Target, a MarR family protein: MIQTKSSLKPQDIVILLKIIALGQKSWFHHTIAQELGMSQSEVSQSLNRSKYAGLIDDARKKVNKIAFNEFLIHGVAYAFPQQPGALVRGMLTAHSAEPLNKIIQATDKYVWPYAKGLERGQAIEPLYPTAVEASLKDNDLYELLTLVDAIRVGRVREKEMAKRELEKRILNV

Starting binder: NESKEDEKKRKREERLKEFREIIKELKEEFKKSGGDKKLLDKLRTKVLELINEIFPEIYKDEQ

The predicted pose of the binder on its target:
Amino acid sequence: MIQTKSSLKPQDIVILLKIIALGQKSWFHHTIAQELGMSQSEVSQSLNRSKYAGLIDDARKKVNKIAFNEFLIHGVAYAFPQQPGALVRGMLTAHSAEPLNKIIQATDKYVWPYAKGLERGQAIEPLYPTAVEASLKDNDLYELLTLVDAIRVGRVREKEMAKRELEKRILNV
Amino acid sequence: NESKEDEKKRKREERLKEFREIIKELKEEFKKSGGDKKLLDKLRTKVLELINEIFPEIYKDEQ
Repeated sequence: MIQTKSSLKPQDIVILLKIIALGQKSWFHHTIAQELGMSQSEVSQSLNRSKYAGLIDDARKKVNKIAFNEFLIHGVAYAFPQQPGALVRGMLTAHSAEPLNKIIQATDKYVWPYAKGLERGQAIEPLYPTAVEASLKDNDLYELLTLVDAIRVGRVREKEMAKRELEKRILNV
Repeated sequence: NESKEDEKKRKREERLKEFREIIKELKEEFKKSGGDKKLLDKLRTKVLELINEIFPEIYKDEQ
């Protein structure tokens, strides 16, 4: 297959975070696709984009954790920007969700819009629409996504705390 | 006496510092503009370009 140059897409970040959340567990493209609500073709093309960007190895199996952490800490808020929106029903994210809600006290809530959600808060568009349902099935992925959202939309302290926690999880320190 | 491994680490750190500094400068430009959407689009594009330029060179030797 001839690989064409293309820019990272938001689902590429979700897929890489899913691989991080799986840790040492083995995985297949079809399993990732099913768990994230994506086609196998989307997963394969996403991994090719990440390989081209230097975020995963040539075999498309091991995330380049130092590079991925650098992108998440310094780049993600500008590559995939978001601002809090109107009050809606949804699922907690950013500083409003674990793990940050255990160490940050705030009166406002941020949510992914979600009809089955039990919370109300300002709308944060998730990196990818299917990530909300995927988070219900994988709490490790959920916590990683909420930390990335806190970097994307958080205030100074929220961003700082999210960056530290995310670095620990990505770099295993 | 710097080993080859120490040289790779130093070069990696230099390239990562370059990435951070460019992003910081673009972030400051965006802030000065008051959040101009065209500058946000330029910043997004530049971040994605820097990733494709910098990261593959840093990590090809770790495979």

The site centred on a helical stretch of the target from I66 to A79, bordered by Y52 to L55 and a loop carrying S7 and L8. All structures and binding outcomes here came from computation, and none was measured.

The first round combined F30H in the binder's first helix with I51T and N52Q in its second. The starting design had no reliable placement, so these residues had no assignable partners. The set was predicted to be damaging, and the variant also lacked a pose that could explain why.

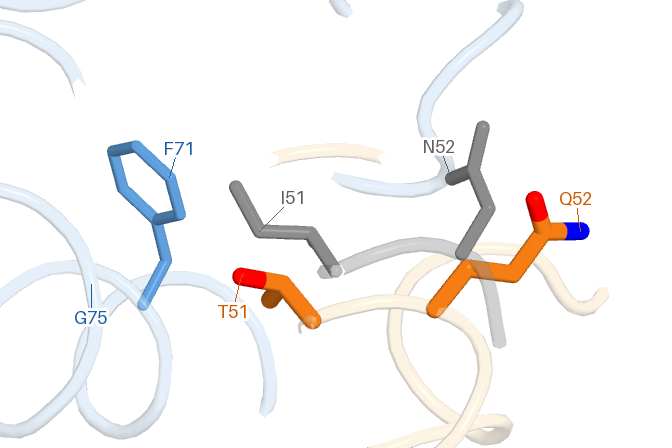
I51T and N52Q near target F71 and G75, with the old binder laid onto the new pose, old side chains gray, new ones orange and target residues blue. Dashes in these pictures mark polar contacts in a single prediction; the description keeps to bonds found in a majority of the models.

Again from the start, round two made L16A and F19M in the first helix and Y59A in the second, all without known contacts. This too was predicted to be damaging. No trustworthy complex emerged, so the loss of hydrophobic bulk was only a possible cause.

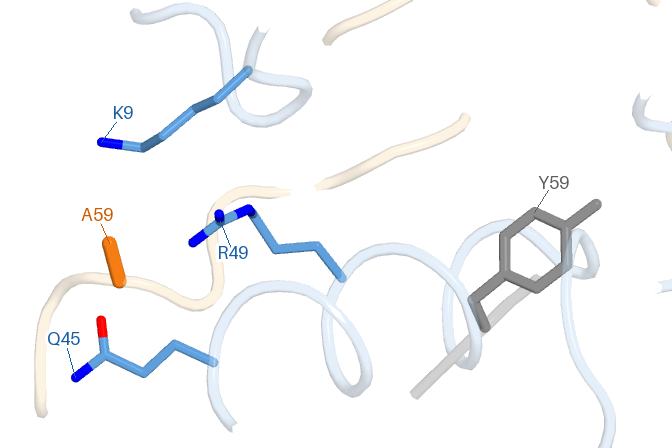
Y59A near target K9, Q45 and R49, with the old binder laid onto the new pose.

Round three put I23M, F30H and S33A into the first helix of the still unplaced starting design. The combination was predicted to be highly advantageous and became the current lead. Binder M23 now lay against target H74 and Y78, H30 also met Y78, and A33 had no lasting partner. Flexible methionine and a histidine ring plausibly suited this aromatic surface, though no mutation was tested alone.

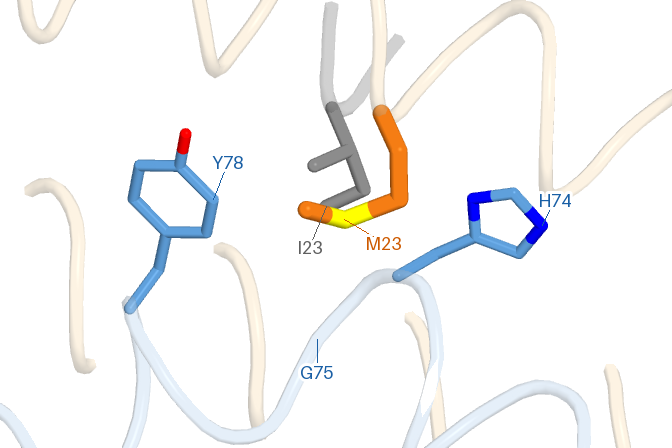
I23M beside target H74, G75 and Y78.

Next came K27R, V47L and F55L. Binder K27 had rested on target Y78, near the like charge of K163; V47 had grazed G75, Y78 and A79; and F55 had covered target L55, A67, E70 and F71. Predicted to be severely damaging, the set left no dependable pose. Leucine may have underfilled the phenylalanine's patch or crowded position 47.

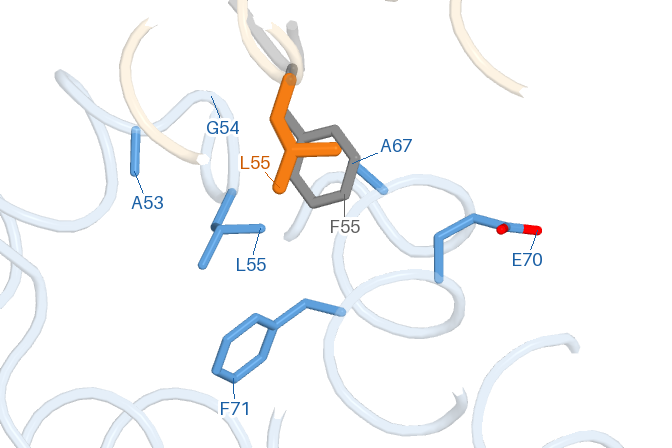
F55L among target A53, G54, L55, A67, E70 and F71.

Round five made I51T, N52Q and P56S. Binder I51 had touched target L8 and F71, N52 had met Y52 and hydrogen-bonded to the S6 backbone, and P56 had sat on A53 and G54. The mutations were predicted to be tolerated, and the current lead stayed. T51 kept F71, Q52 reached Y52 and A53, and S56 made only glancing contact. Binder V47 and L48 gained packing on G75 and L8, perhaps offsetting F55's loss of target L55 and F71.

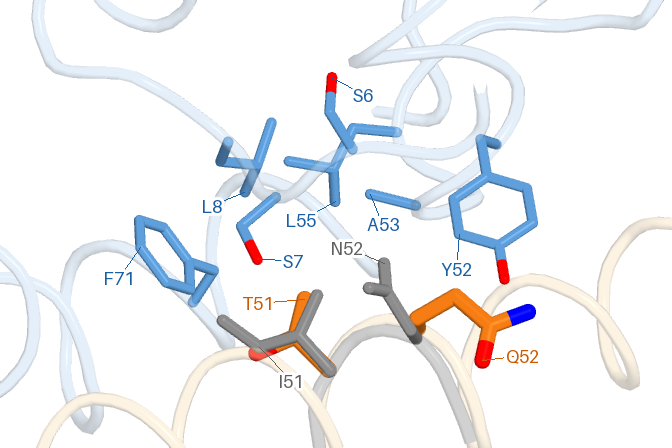
N52Q and I51T near target S6, S7, L8, Y52, A53 and F71.

In round six, N52Q and P56T, at those same contacts, accompanied Y59A. Binder Y59 had packed against target N64 and A67, with a hydrogen bond to the A67 backbone. The predicted effect was neutral, and nothing was carried forward. Q52 retained Y52 and T56 retained A53, while A59 came free and I51 lost L8. The hydrogen bonds from positions 52 and 59 therefore seemed dispensable.

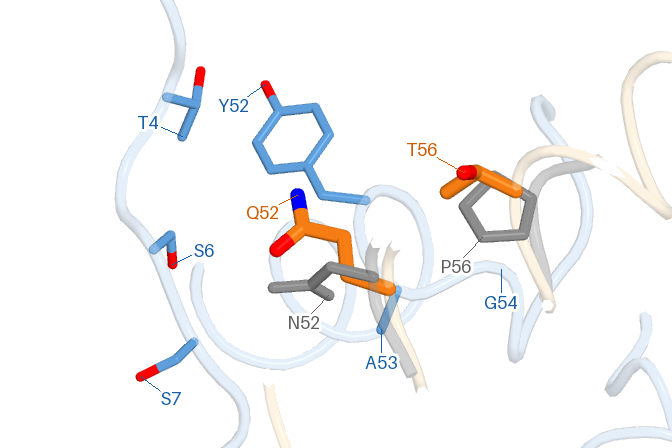
N52Q and P56T near target S6, S7, Y52, A53 and G54.

L43K, L48F and E49N followed in the second helix, where only L48 had a steady partner, target A79. Together they were predicted to be very damaging, and the placement became uncertain. A rigid ring at 48 might have fitted poorly, or lysine at 43 might have disturbed the binder's own packing.

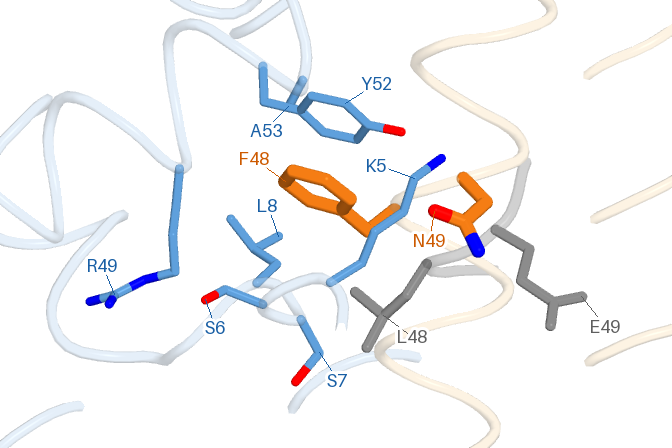
L48F and E49N near target S6, S7, L8, R49 and Y52.

Round eight tried R20F, E49N and Y59G. Binder R20 had formed a salt bridge with target E70 and leaned on H74, E49 had been free, and Y59 had held N64 and A67. The model rated the set heavily damaging and gave no convincing complex. Phenylalanine could not replace the charge pairing, a likely cost, and glycine may have loosened the helix.

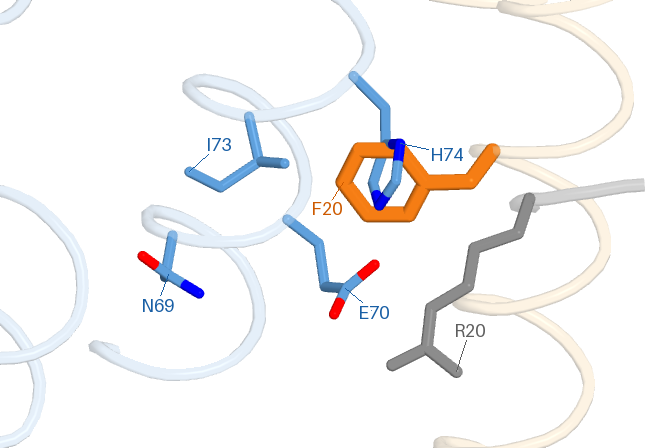
R20F near target E70 and H74, with the variant laid onto the earlier design's pose.

R12L, R20H and F55T came next, altering the binder's contact with target I66, its salt bridge to E70 and its cover of target L55, A67, E70 and F71. The prediction was again strongly damaging, with no reliable pose. Histidine is short and mostly neutral, and threonine far smaller than phenylalanine, so either could have been responsible.

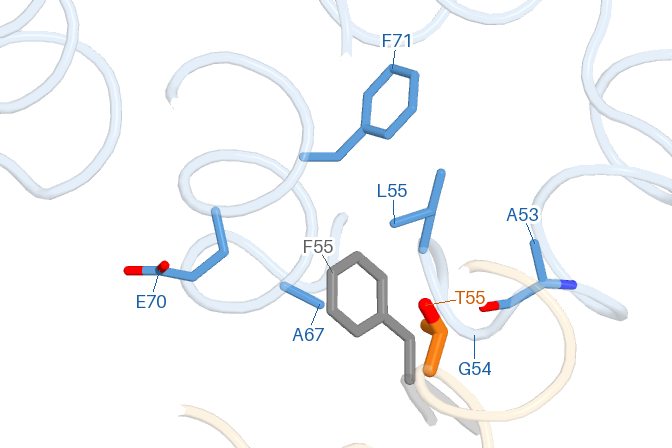
F55T among target G54, L55, A67, E70 and F71.

Round ten combined D6E and L43V, both without steady target contacts, with P56S, where proline had sat on A53 and G54. This was predicted to be advantageous and became the current lead. E6 and V43 stayed free, S56 only brushed Y52 to G54, and binder Y59 moved from target N64 and A67 to D57 and D58, hydrogen-bonding to the D58 backbone. Removing proline may have relaxed the helix end, but the contacts did not clearly explain the gain.

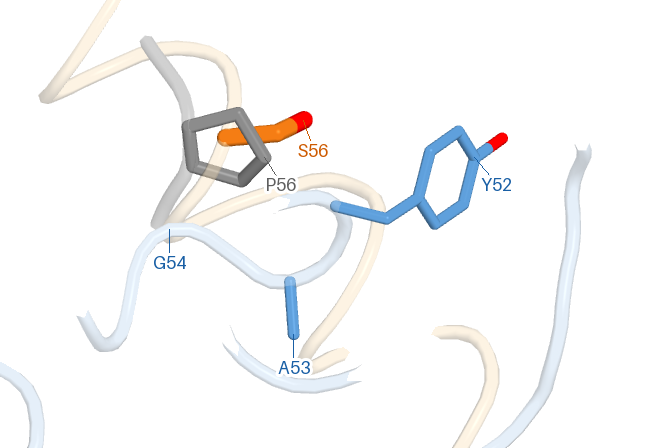
P56S beside target Y52, A53 and G54.

On that background came I51T, N52Q and Y59A. Binder I51 had touched target L8 and F71, N52 had engaged S6 and Y52, and Y59 had lain on D57 and D58. The trio was predicted to be advantageous and was adopted as the current lead. T51 kept F71, Q52 spanned Y52 and A53, A59 skimmed N64, and V47 settled on G75. Smaller side chains perhaps let the helix seat better, although these mutations had brought no gain in earlier combinations.

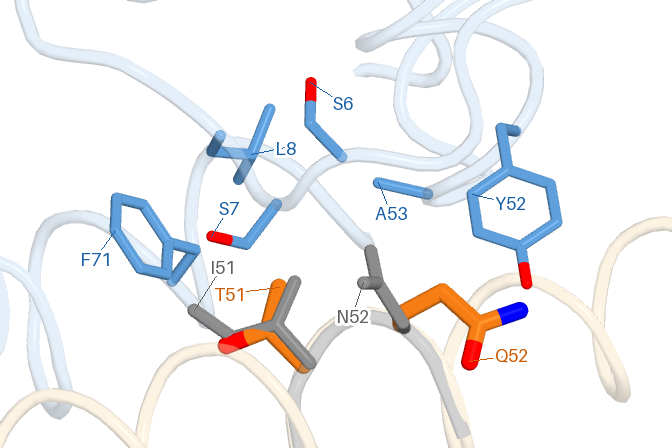
N52Q and I51T near target S6, L8, Y52, A53 and F71.

Round twelve made F19Y, L39A and V47A. Binder F19 had packed against target E70, F71 and H74, V47 against G75, and L39 against no steady partner. These were predicted to be tolerated but were not kept. Y19 held F71 and H74, A47 met Y78 and A79, and A39 stayed free. Binder L48 gained F80, and Q52 and S56 gained hydrogen bonds to the L8 and A53 backbones, possibly balancing M23's loss of Y78 and Q52's loss of Y52.

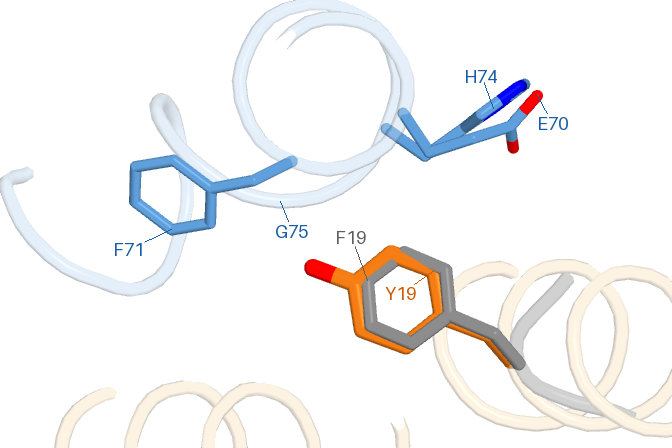
F19Y beside target E70, F71, H74 and G75.

The following round introduced V47I, F55V and A59I, where the binder had touched target G75, the patch of G54, L55, A67 and E70, and, faintly, N64. A large damaging effect was predicted, and the pose no longer held. Valine probably could not span the ring's patch, though either isoleucine might have added crowding.

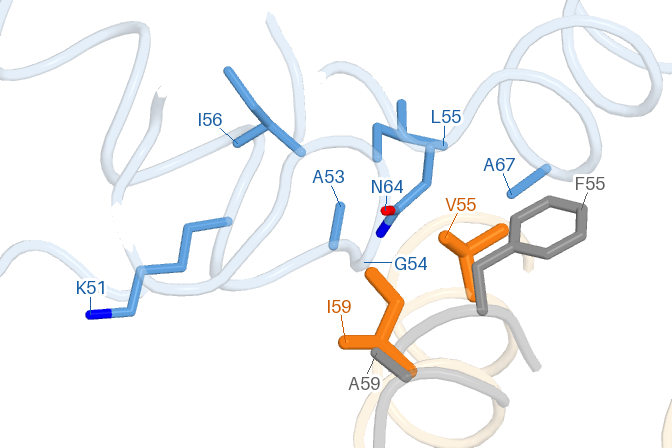
F55V and A59I near target G54, L55, N64 and A67, with the variant laid onto the earlier design's pose.

K27L, V47L and F55M then changed the binder's contacts with target Y78, G75 and the same G54 to E70 patch. They were predicted to be severely damaging, leaving no credible placement. Methionine lacks phenylalanine's flat face, but every enlargement at 47 had coincided with a mutation at 55, so the two effects could not be separated.

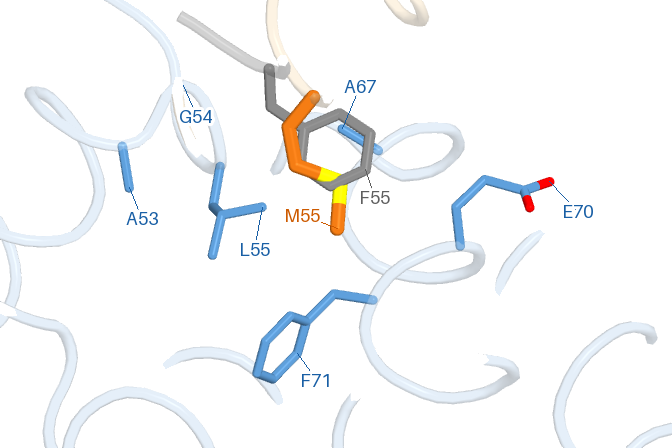
F55M among target G54, L55, A67, E70 and F71.

Round fifteen tried K27I, R44Y and T51I, at binder residues resting on target Y78, A79 and F71 respectively. The result was predicted to be highly damaging, with no settled complex. Isoleucine at 51 had been compatible with earlier leads, which cast more suspicion on replacing the long, flexible side chains at 27 and 44.

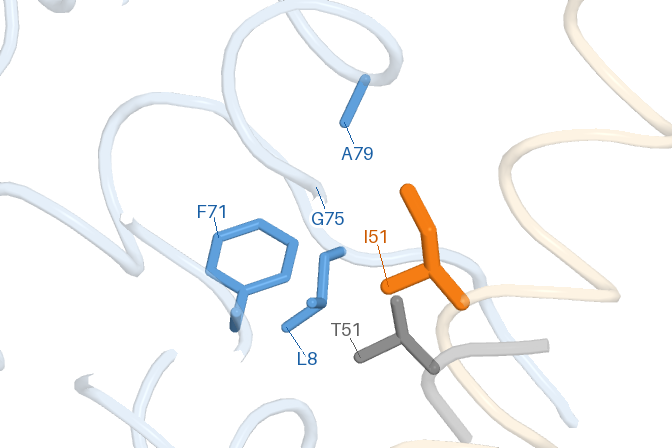
T51I near target L8, F71, G75 and A79.

F19V, L48E and Q52L followed. Binder F19 had met target E70, F71 and H74, L48 had contacted S7, L8 and A79, and Q52 had lain on Y52 and A53. The model judged the set very damaging and could not place the variant reliably. Losing the ring at 19 and putting a charge against L8 and A79 were both plausible causes.

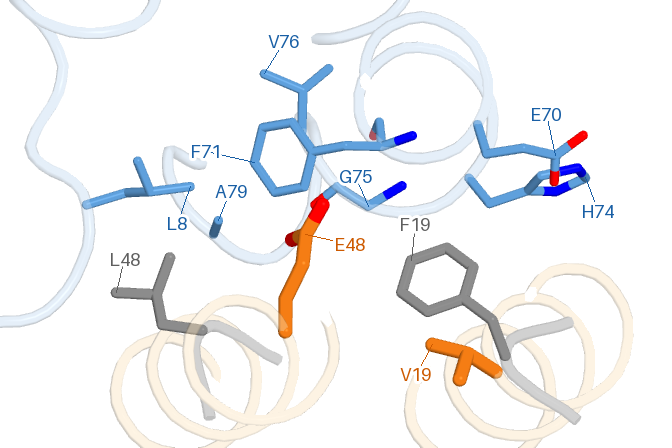
L48E and F19V near target L8, E70, F71, H74 and A79, with the variant laid onto the earlier design's pose.

Round seventeen made R12K, F19L and L48F, where the binder had touched target I66, the E70, F71 and H74 cluster, and S7, L8 and A79. Though chemically conservative, they were predicted to be strongly damaging and gave no dependable pose. This suggested that shape mattered beyond charge or hydrophobicity.

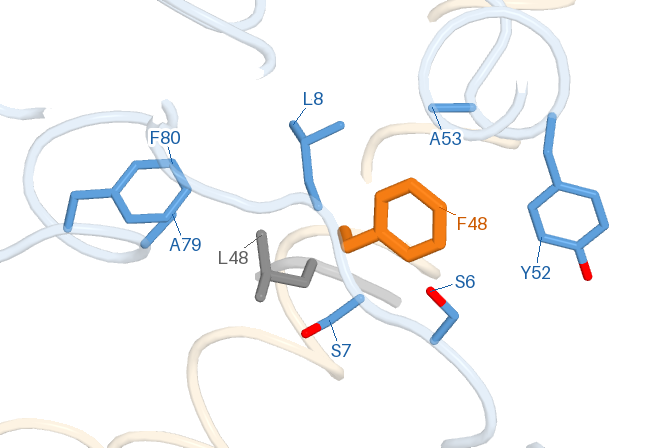
L48F near target S7, L8, A79 and F80.

The best design was the one from round eleven, carrying D6E, I23M, F30H, S33A, L43V, I51T, N52Q, P56S and Y59A. It was predicted to bind far better than the start, through a confidently modelled interface.

Final binder: NESKEEEKKRKREERLKEFREIMKELKEEHKKAGGDKKLLDKVRTKVLELTQEIFSEIAKDEQ

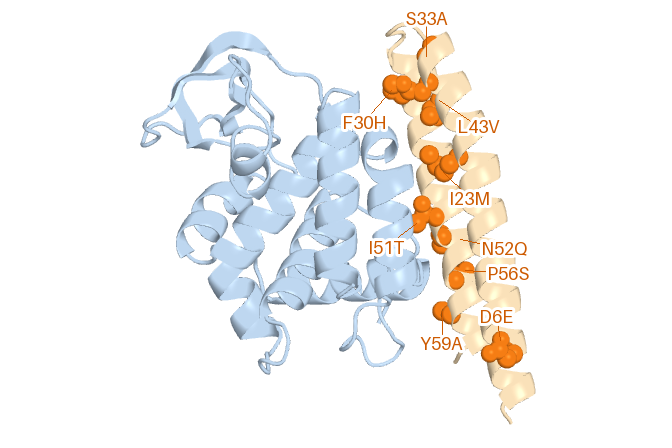
The whole final complex, with the target pale blue, the binder pale orange and side chains that differ from the start as orange spheres.

For this target, the predictions favored two helices laid against the I66 to A79 stretch. On the binder's first helix, that meant an aromatic ring at 19 against target F71 and H74, arginine at 20 paired with E70, and M23, K27 and H30 around Y78, supported by R12 on I66 and L16 on E70. On the second, they favored R44 on A79, a small residue at 47 near G75, leucine at 48 between L8 and A79, and phenylalanine at 55 over target G54, L55, A67 and E70. T51 on F71 and Q52 on Y52 and A53 suited the final background, with small residues at 56 and 59. They disfavored removing the rings at 19 or 55, losing the salt bridge, replacing K27, enlarging 47, and putting a ring or charge at 48, although each of these was tested only alongside other mutations.